The starting design is a 63-residue minibinder that sits against its target, a fungal-type protein kinase domain-containing protein from Aspergillus, using two helices and the loop between them. All structures and binding effects here are computed predictions, not experimental measurements.

Target sequence, possibly one domain of the protein: MTSQPLSVFFRHVTLFSALTAIKPDSTVSPVSIFWTNACIAFFPLFSGFKVAGNEVVWGDDKLPDCIVLQIAMLDPSSGPRGNDTVPSEKLVFVVQCRISQKDTPSEWESAEGQLLDHCLGHIRGITRTFAATAIGTKVRFWRYNKPELTPLFANDKTYHLLDGSDSCEVEQCLNYIRENGWNWVQYGTRRP

Starting binder: MTREEQIKKAAKRIAKENDFDGYFTHEQLIIVLRVLFKADGVDEIDDDTIELFADYLQEILND

Predicted structure:
């Protein structure tokens, strides 16, 4: 009965309430509300993170099709940044939020392409970031390394947040992104 | 031990092991319990039993 602990998405009523507010026929707003609060929880202000403003993408009917969240991190070395060419703030995570009705194979492919185009044309001129495509209660995680997106981990999985095991893996993905975002943006996959 | 005593004991263990935070409604706890039971391999649990679990868990968590 307790062989696997519940993820934070089920243990904390605020996140759980936001998650269950996402219905099959919801607008994009409940999806973006959930991800805004999840990002605030996993990327805390006191650790140097900012959940940047929402970018709304309008559909043909003047209804929102997509909301993009951006998470920035201040240089963890703190203090006045010296004179090097590295920015003092980096975009470490981008979350593309889409309605549950877009949970089809063709729309997942379209979403991936739109996310890539967003990163390629990003006003900050980014070379690397972490990213996620969230459609309803499902999510995929990415590494952006110009000019391509690749899965965050080799398993290349679409997680369903209402699945207990998958929700634990999403928690692990968000923890990984929090811990590694600065280094990924700054150094990429360089290592010993 | 009665069935009800067994369920109450299990609800206490669930509350201890999962560090719940906040004031959950009965309906919310039924959803959470179905997720937890499925993770433990219990896909089919009768409605009366899960509702009793939720009652006890709610009492423990919201007390």
């Amino acid at each position: 009965m307790t062989s696997q602990p519940l993820s934070v998405f089920f243990r904390h009523v605020t996140l759980f309430s936001a998650l269950t507010a996402i219905k099959p026929d919801s607008t994009v707003s409940p999806v973006s509300i959930f991800w805004t609060n999840a990002c605030i929880a996993f990327f805390p202000l006191f650790s140097g993170f900012k959940v940047a403003g929402n970018e709304v993408v309008w559909g043909d009917d003047k209804l929102p099709d997509c909301i993009v969240l951006q998470i920035a991190m201040l240089d963890p070395s703190s203090g006045p940044r010296g004179n090097d060419t590295v920015p003092s703030e980096k975009l470490v995570f981008v979350v593309q939020c889409r309605i549950s009705q877009k949970d089809t194979p063709s729309e997942w492919e379209s979403a991936e392409g739109q996310l890539l185009d967003h990163c390629l044309g990003h006003i900050r001129g980014i070379t690397r970031t972490f990213a996620a495509t969230a459609i309803g209660t499902k999510v995929r995680f990415w590494r952006y390394n110009k000019p391509e997106l690749t899965p965050l981990f080799a398993n290349d999985k679409t997680y369903h947040l209402l699945d207990g095991s998958d929700s634990c893996e999403v928690e692990q993905c968000l923890n990984y992104i929090r811990e590694n975002g600065w280094n990924w943006v700054q150094y990429g996959t360089r290592r010993p | 031990m009665t069935r009800e005593e067994q369920i109450k004991k299990a609800a206490k263990r669930i509350a201890k092991e999962n560090d719940f935070d906040g004031y959950f409604t009965h309906e919310q706890l039924i959803i959470v319990l179905r997720v937890l039971f499925k993770a433990d391999g219990v896909d089919e649990i009768d409605d009366d039993t899960i509702e009793l679990f939720a009652d006890y868990l709610q009492e423990i968590l919201n007390d």

The binder's first helix meets target Met1, Leu6 and Arg11, and its loop runs along target Arg11, His12 and Val13. Its second helix covers target Phe16, Phe10 and Leu6 and reaches the target's N-terminus. Each step makes one replacement in the parent, the best design so far.

## Step 1: D19I

Binder Asp19, in the loop, only brushes target Arg11 and His12. What does isoleucine do here?

Prediction: The variant ranks far worse, with no reliable binding pose. Such light contacts do not explain this, though aspartate may shape the loop or complement the charge of Arg11.

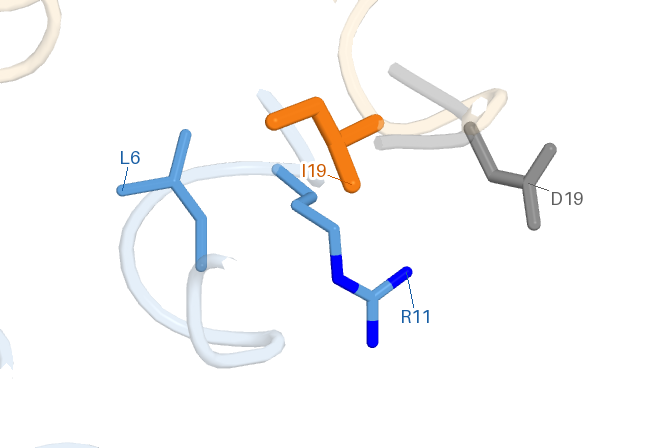
D19I overlaid on the parent's pose near target Leu6 and Arg11, with the old side chain gray, the new one orange and target residues blue. In every panel, a dashed line is a polar contact in that particular model; the text goes by what most predictions agree on, which may be fewer bonds.

## Step 2: F20Y

Binder Phe20, in the loop, rests against target Leu6 and Arg11. What follows when tyrosine adds a hydroxyl?

Prediction: The modelled interface deteriorates sharply, and the binder's placement becomes uncertain. The polar hydroxyl may be costly to bury beside leucine.

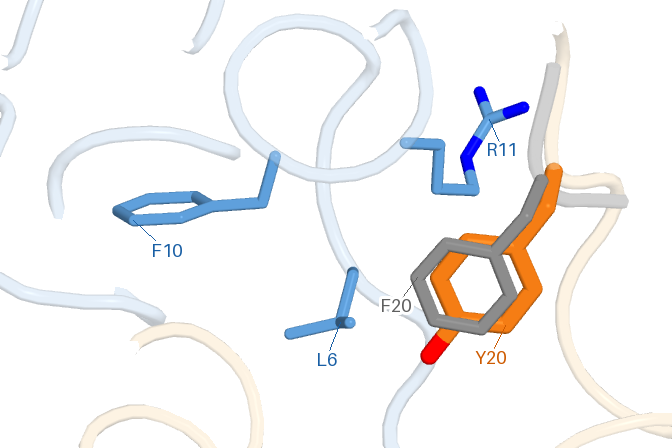
F20Y beside target Leu6, Phe10 and Arg11.

## Step 3: F20I

How does isoleucine compare with the same ring against target Leu6 and Arg11?

Prediction: It ranks worse. Ile20 keeps Leu6 but loses Arg11, and packing elsewhere on target His12 and Met1 recedes. The shorter side chain probably cannot span both partners.

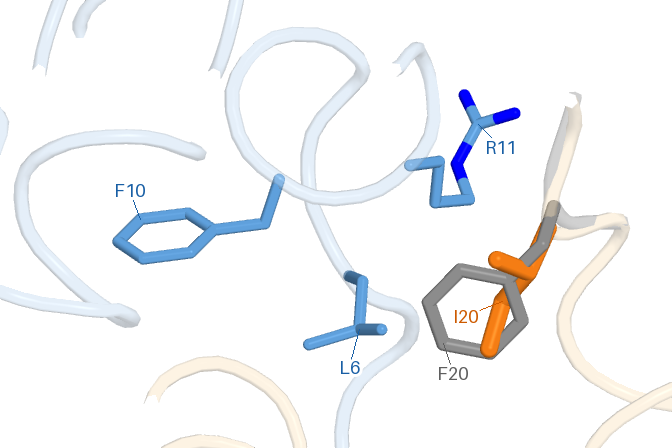
F20I with target Leu6, Phe10 and Arg11.

## Step 4: Q28F

Binder Gln28, on the second helix, lies against target Phe16. How does an aromatic ring fare here?

Prediction: The calculation strongly disfavors it and finds no dependable pose. A rigid ring may crowd a spot that flexible, polar glutamine fits.

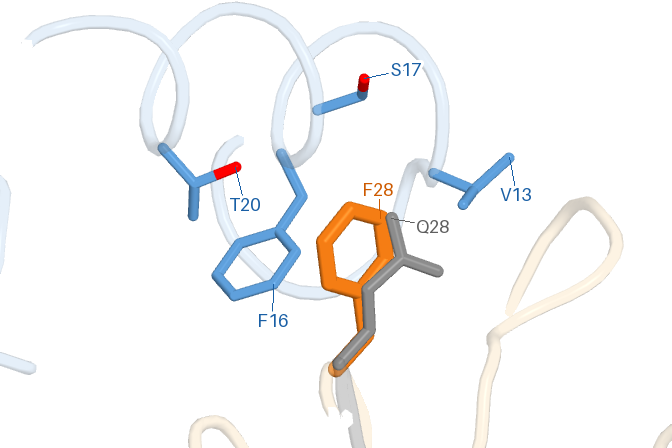
Q28F among target Val13, Phe16, Ser17 and Thr20.

## Step 5: N18Q

Binder Asn18, on the first helix, hydrogen-bonds to the backbone of target Leu6 and touches both Leu6 and Arg11. What does an extra methylene do?

Prediction: The design ranks far worse and has no convincing pose. The longer side chain probably moves the amide out of position for the backbone bond.

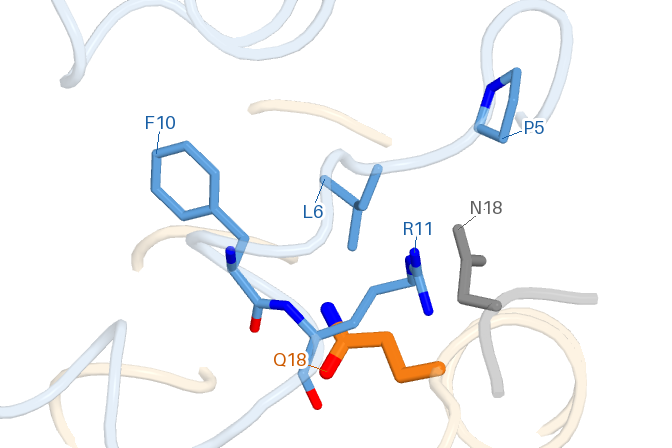
N18Q overlaid on the parent's pose near target Pro5, Leu6, Phe10 and Arg11.

## Step 6: G22P

Binder Gly22, in the loop, grazes target Val13. What happens with proline?

Prediction: The ranking is essentially unchanged, so the parent stays. Pro22 makes no lasting target contact. Binder Asp21 exchanges its backbone-to-backbone bond with Val13 for packing and another hydrogen bond to that residue's backbone, perhaps an even trade.

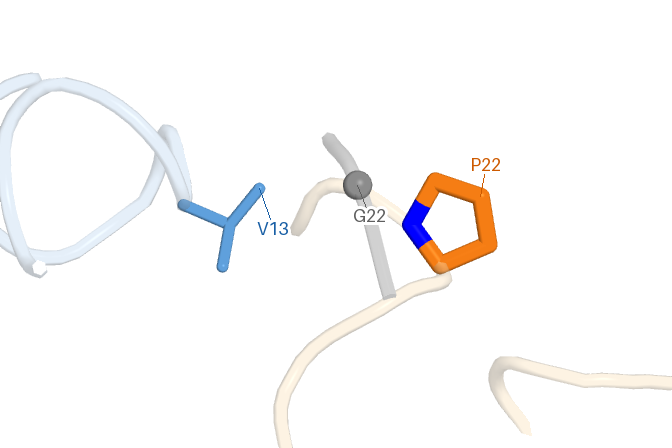
G22P near target Val13.

## Step 7: G22F

Again starting from Gly22 and its glancing contact with target Val13, what does phenylalanine do?

Prediction: The modelled interface deteriorates greatly, leaving no trustworthy pose. Since proline is tolerated, bulk is a likelier cause than lost glycine flexibility.

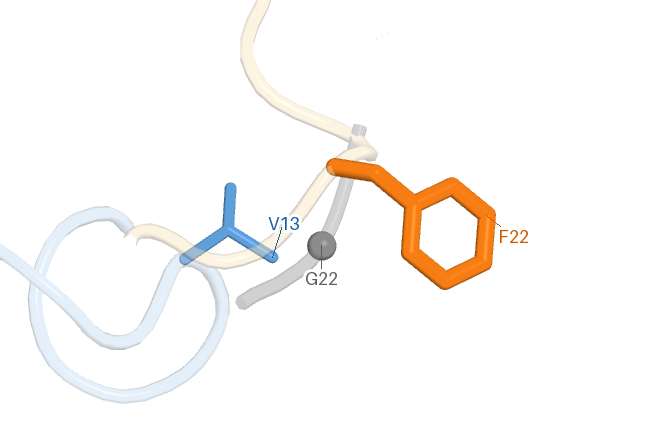
G22F beside target Val13.

## Step 8: E17L

Binder Glu17, on the first helix, has no persistent target contact. How does leucine rank in its place?

Prediction: It ranks far worse, and the binder cannot be placed reliably. The parent's contacts offer no explanation, although a charged or polar surface may matter here.

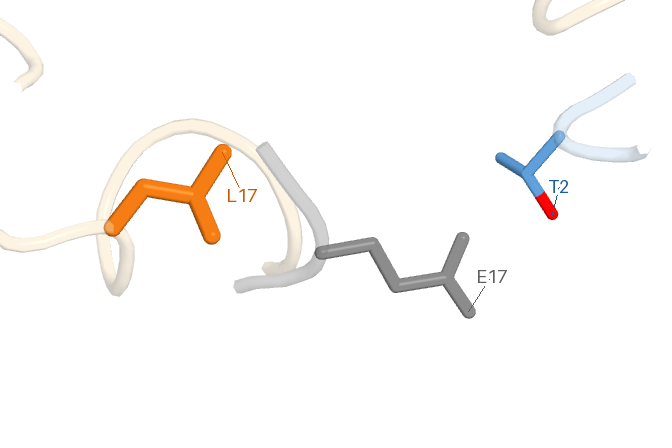
E17L overlaid on the parent's pose near target Thr2.

## Step 9: G22L

What if leucine replaces binder Gly22, at the fringe of target Val13?

Prediction: Leucine is heavily disfavored by the calculation, with no settled pose. Like the phenylalanine result, this suggests that the loop cannot accommodate a large hydrophobic group here.

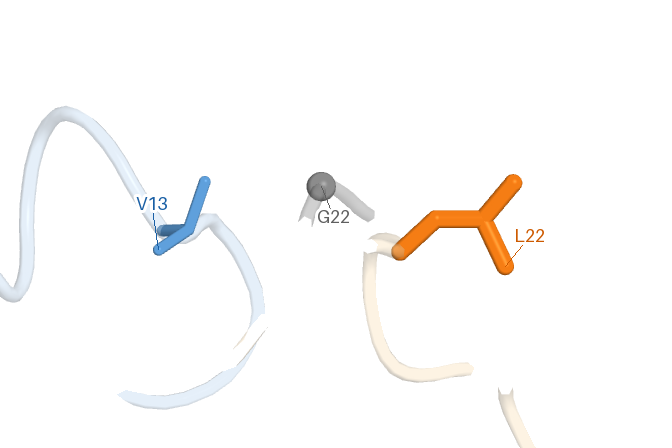
G22L next to target Val13.

## Step 10: F24L

Binder Phe24, in the loop, nestles against target Arg11, His12, Val13 and Phe16. What does a smaller hydrophobic residue do?

Prediction: The variant ranks far worse and lacks a credible pose. Leucine probably cannot cover this patch as a broad, flat ring does.

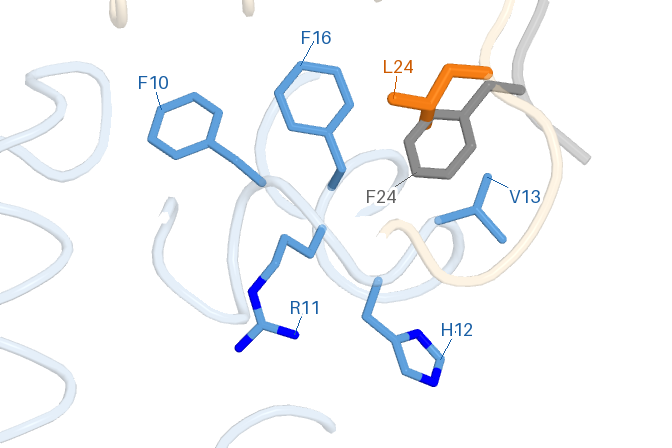
F24L among target Phe10, Arg11, His12, Val13 and Phe16.

## Step 11: A39Q

Binder Ala39, on the second helix, scarcely reaches target Gln4. What changes with glutamine?

Prediction: The modelled interface improves, and A39Q is carried forward. Gln39 hydrogen-bonds to the backbone of target Gln4 and leans on Gly164, while binder Asp40 loses its packing with target Met1. The longer polar side chain apparently reaches a backbone group that alanine cannot engage.

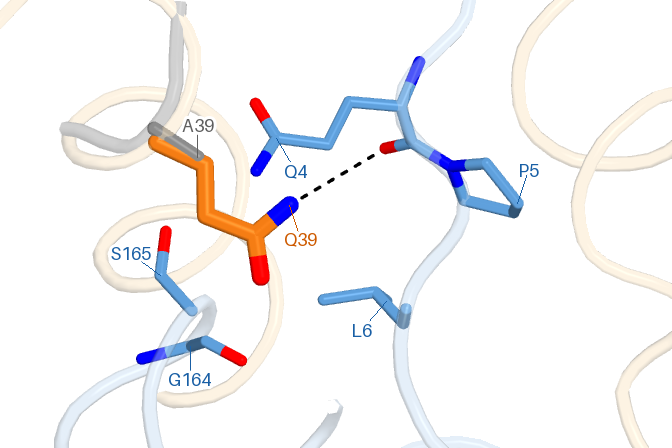
A39Q with target Gln4, Pro5, Leu6, Gly164 and Ser165.

## Step 12: D40N

In the new parent, neighboring Asp40 only skims target Thr2 and Gln4. How does its neutral counterpart compare?

Prediction: Asparagine is favored by the calculation, making A39Q+D40N the parent. Asn40 settles against target Ser3 and Gln4 and hydrogen-bonds to the Gln4 backbone. Binder Gln39 gains a bond to the backbone of target Pro5, and binder Asn18 trades contact with Arg11 for Pro5. The likely advantage is that an amide can donate hydrogen bonds, which a carboxylate cannot.

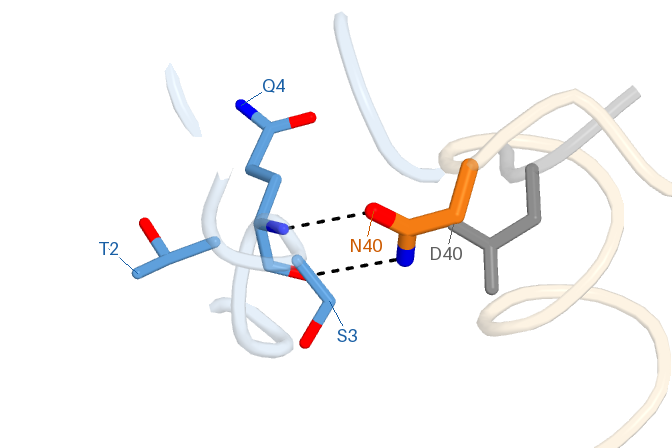
D40N beside target Thr2, Ser3 and Gln4.

## Step 13: F20Y

Binder Phe20 still lies against target Leu6 and Arg11. How does tyrosine fare in this parent?

Prediction: It again ranks far worse. This time Tyr20 keeps both partners and binder Asn18 regains Arg11, so the contacts do not explain the drop. A poorly accommodated hydroxyl would fit both attempts.

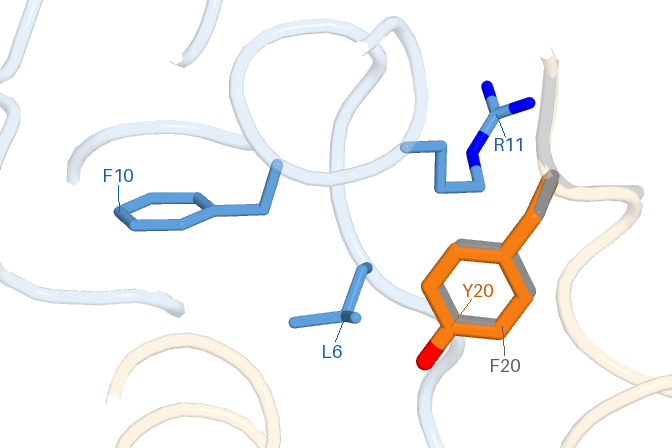
F20Y near target Leu6, Phe10 and Arg11.

## Step 14: I31F

Binder Ile31, on the second helix, touches target Phe16. What does a larger, aromatic side chain do?

Prediction: The ranking holds about level, and Ile31 stays. Phe31 meets target Phe10 as well as Phe16, while binder Val35 gains target Leu6 and binder Leu36 gains target Pro5. The cost of fitting the ring may offset the added packing.

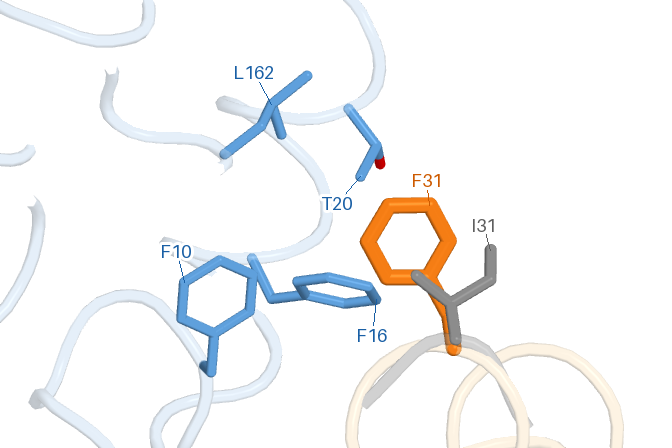
I31F among target Phe10, Phe16, Thr20 and Leu162.

## Step 15: L36H

Binder Leu36, on the same helix, sits against target Leu6. What is the effect of histidine?

Prediction: There is little difference, and the parent is kept. His36 maintains the Leu6 contact, while binder Asn18 shifts from target Pro5 back to Arg11. This position may be exposed enough to accept a polar ring.

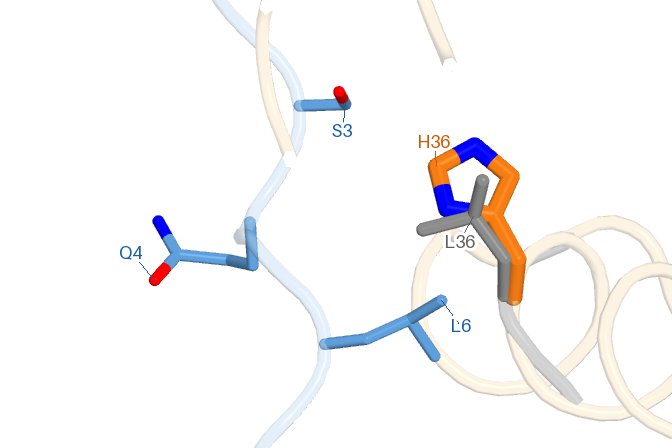
L36H with target Ser3, Gln4 and Leu6.

## The design and its target

The best design is A39Q+D40N, which ranks far better than the start and has a confidently predicted interface.

Final binder: MTREEQIKKAAKRIAKENDFDGYFTHEQLIIVLRVLFKQNGVDEIDDDTIELFADYLQEILND

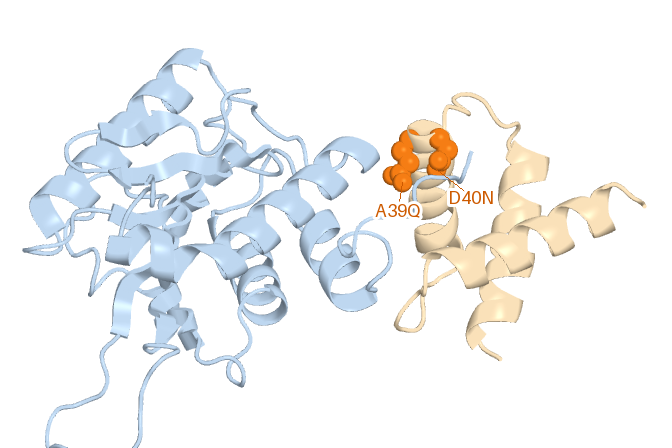
The final complex, with the target pale blue, the binder pale orange and the side chains of A39Q+D40N as orange spheres.

The predictions favor a binder that combines hydrophobic packing with hydrogen bonds to the target's backbone. For packing, they favor binder Phe20 against target Leu6 and Arg11, and binder Phe24 against target Arg11 through Val13 and Phe16. Binder Gln28, Ile31, Val32 and Val35 together cover target Phe16 and Phe10.

For hydrogen bonding, they favor the short amide of binder Asn18 at target Leu6, and the neutral amides of binder Gln39 and Asn40 along target Gln4 and Pro5. Binder Asp21, never varied, bonds to target Arg11, His12 and Val13, and in the final design binder Glu17 bonds to target Ser3.

Within the binder, Pro22, Phe31 and His36 are tolerated without clear gain. The calculation argues against tyrosine or isoleucine at position 20, leucine at 24, a longer amide at 18, bulky hydrophobic residues at 22 or 28, and hydrophobic replacements for Glu17 or Asp19, even though those two make little contact at the start.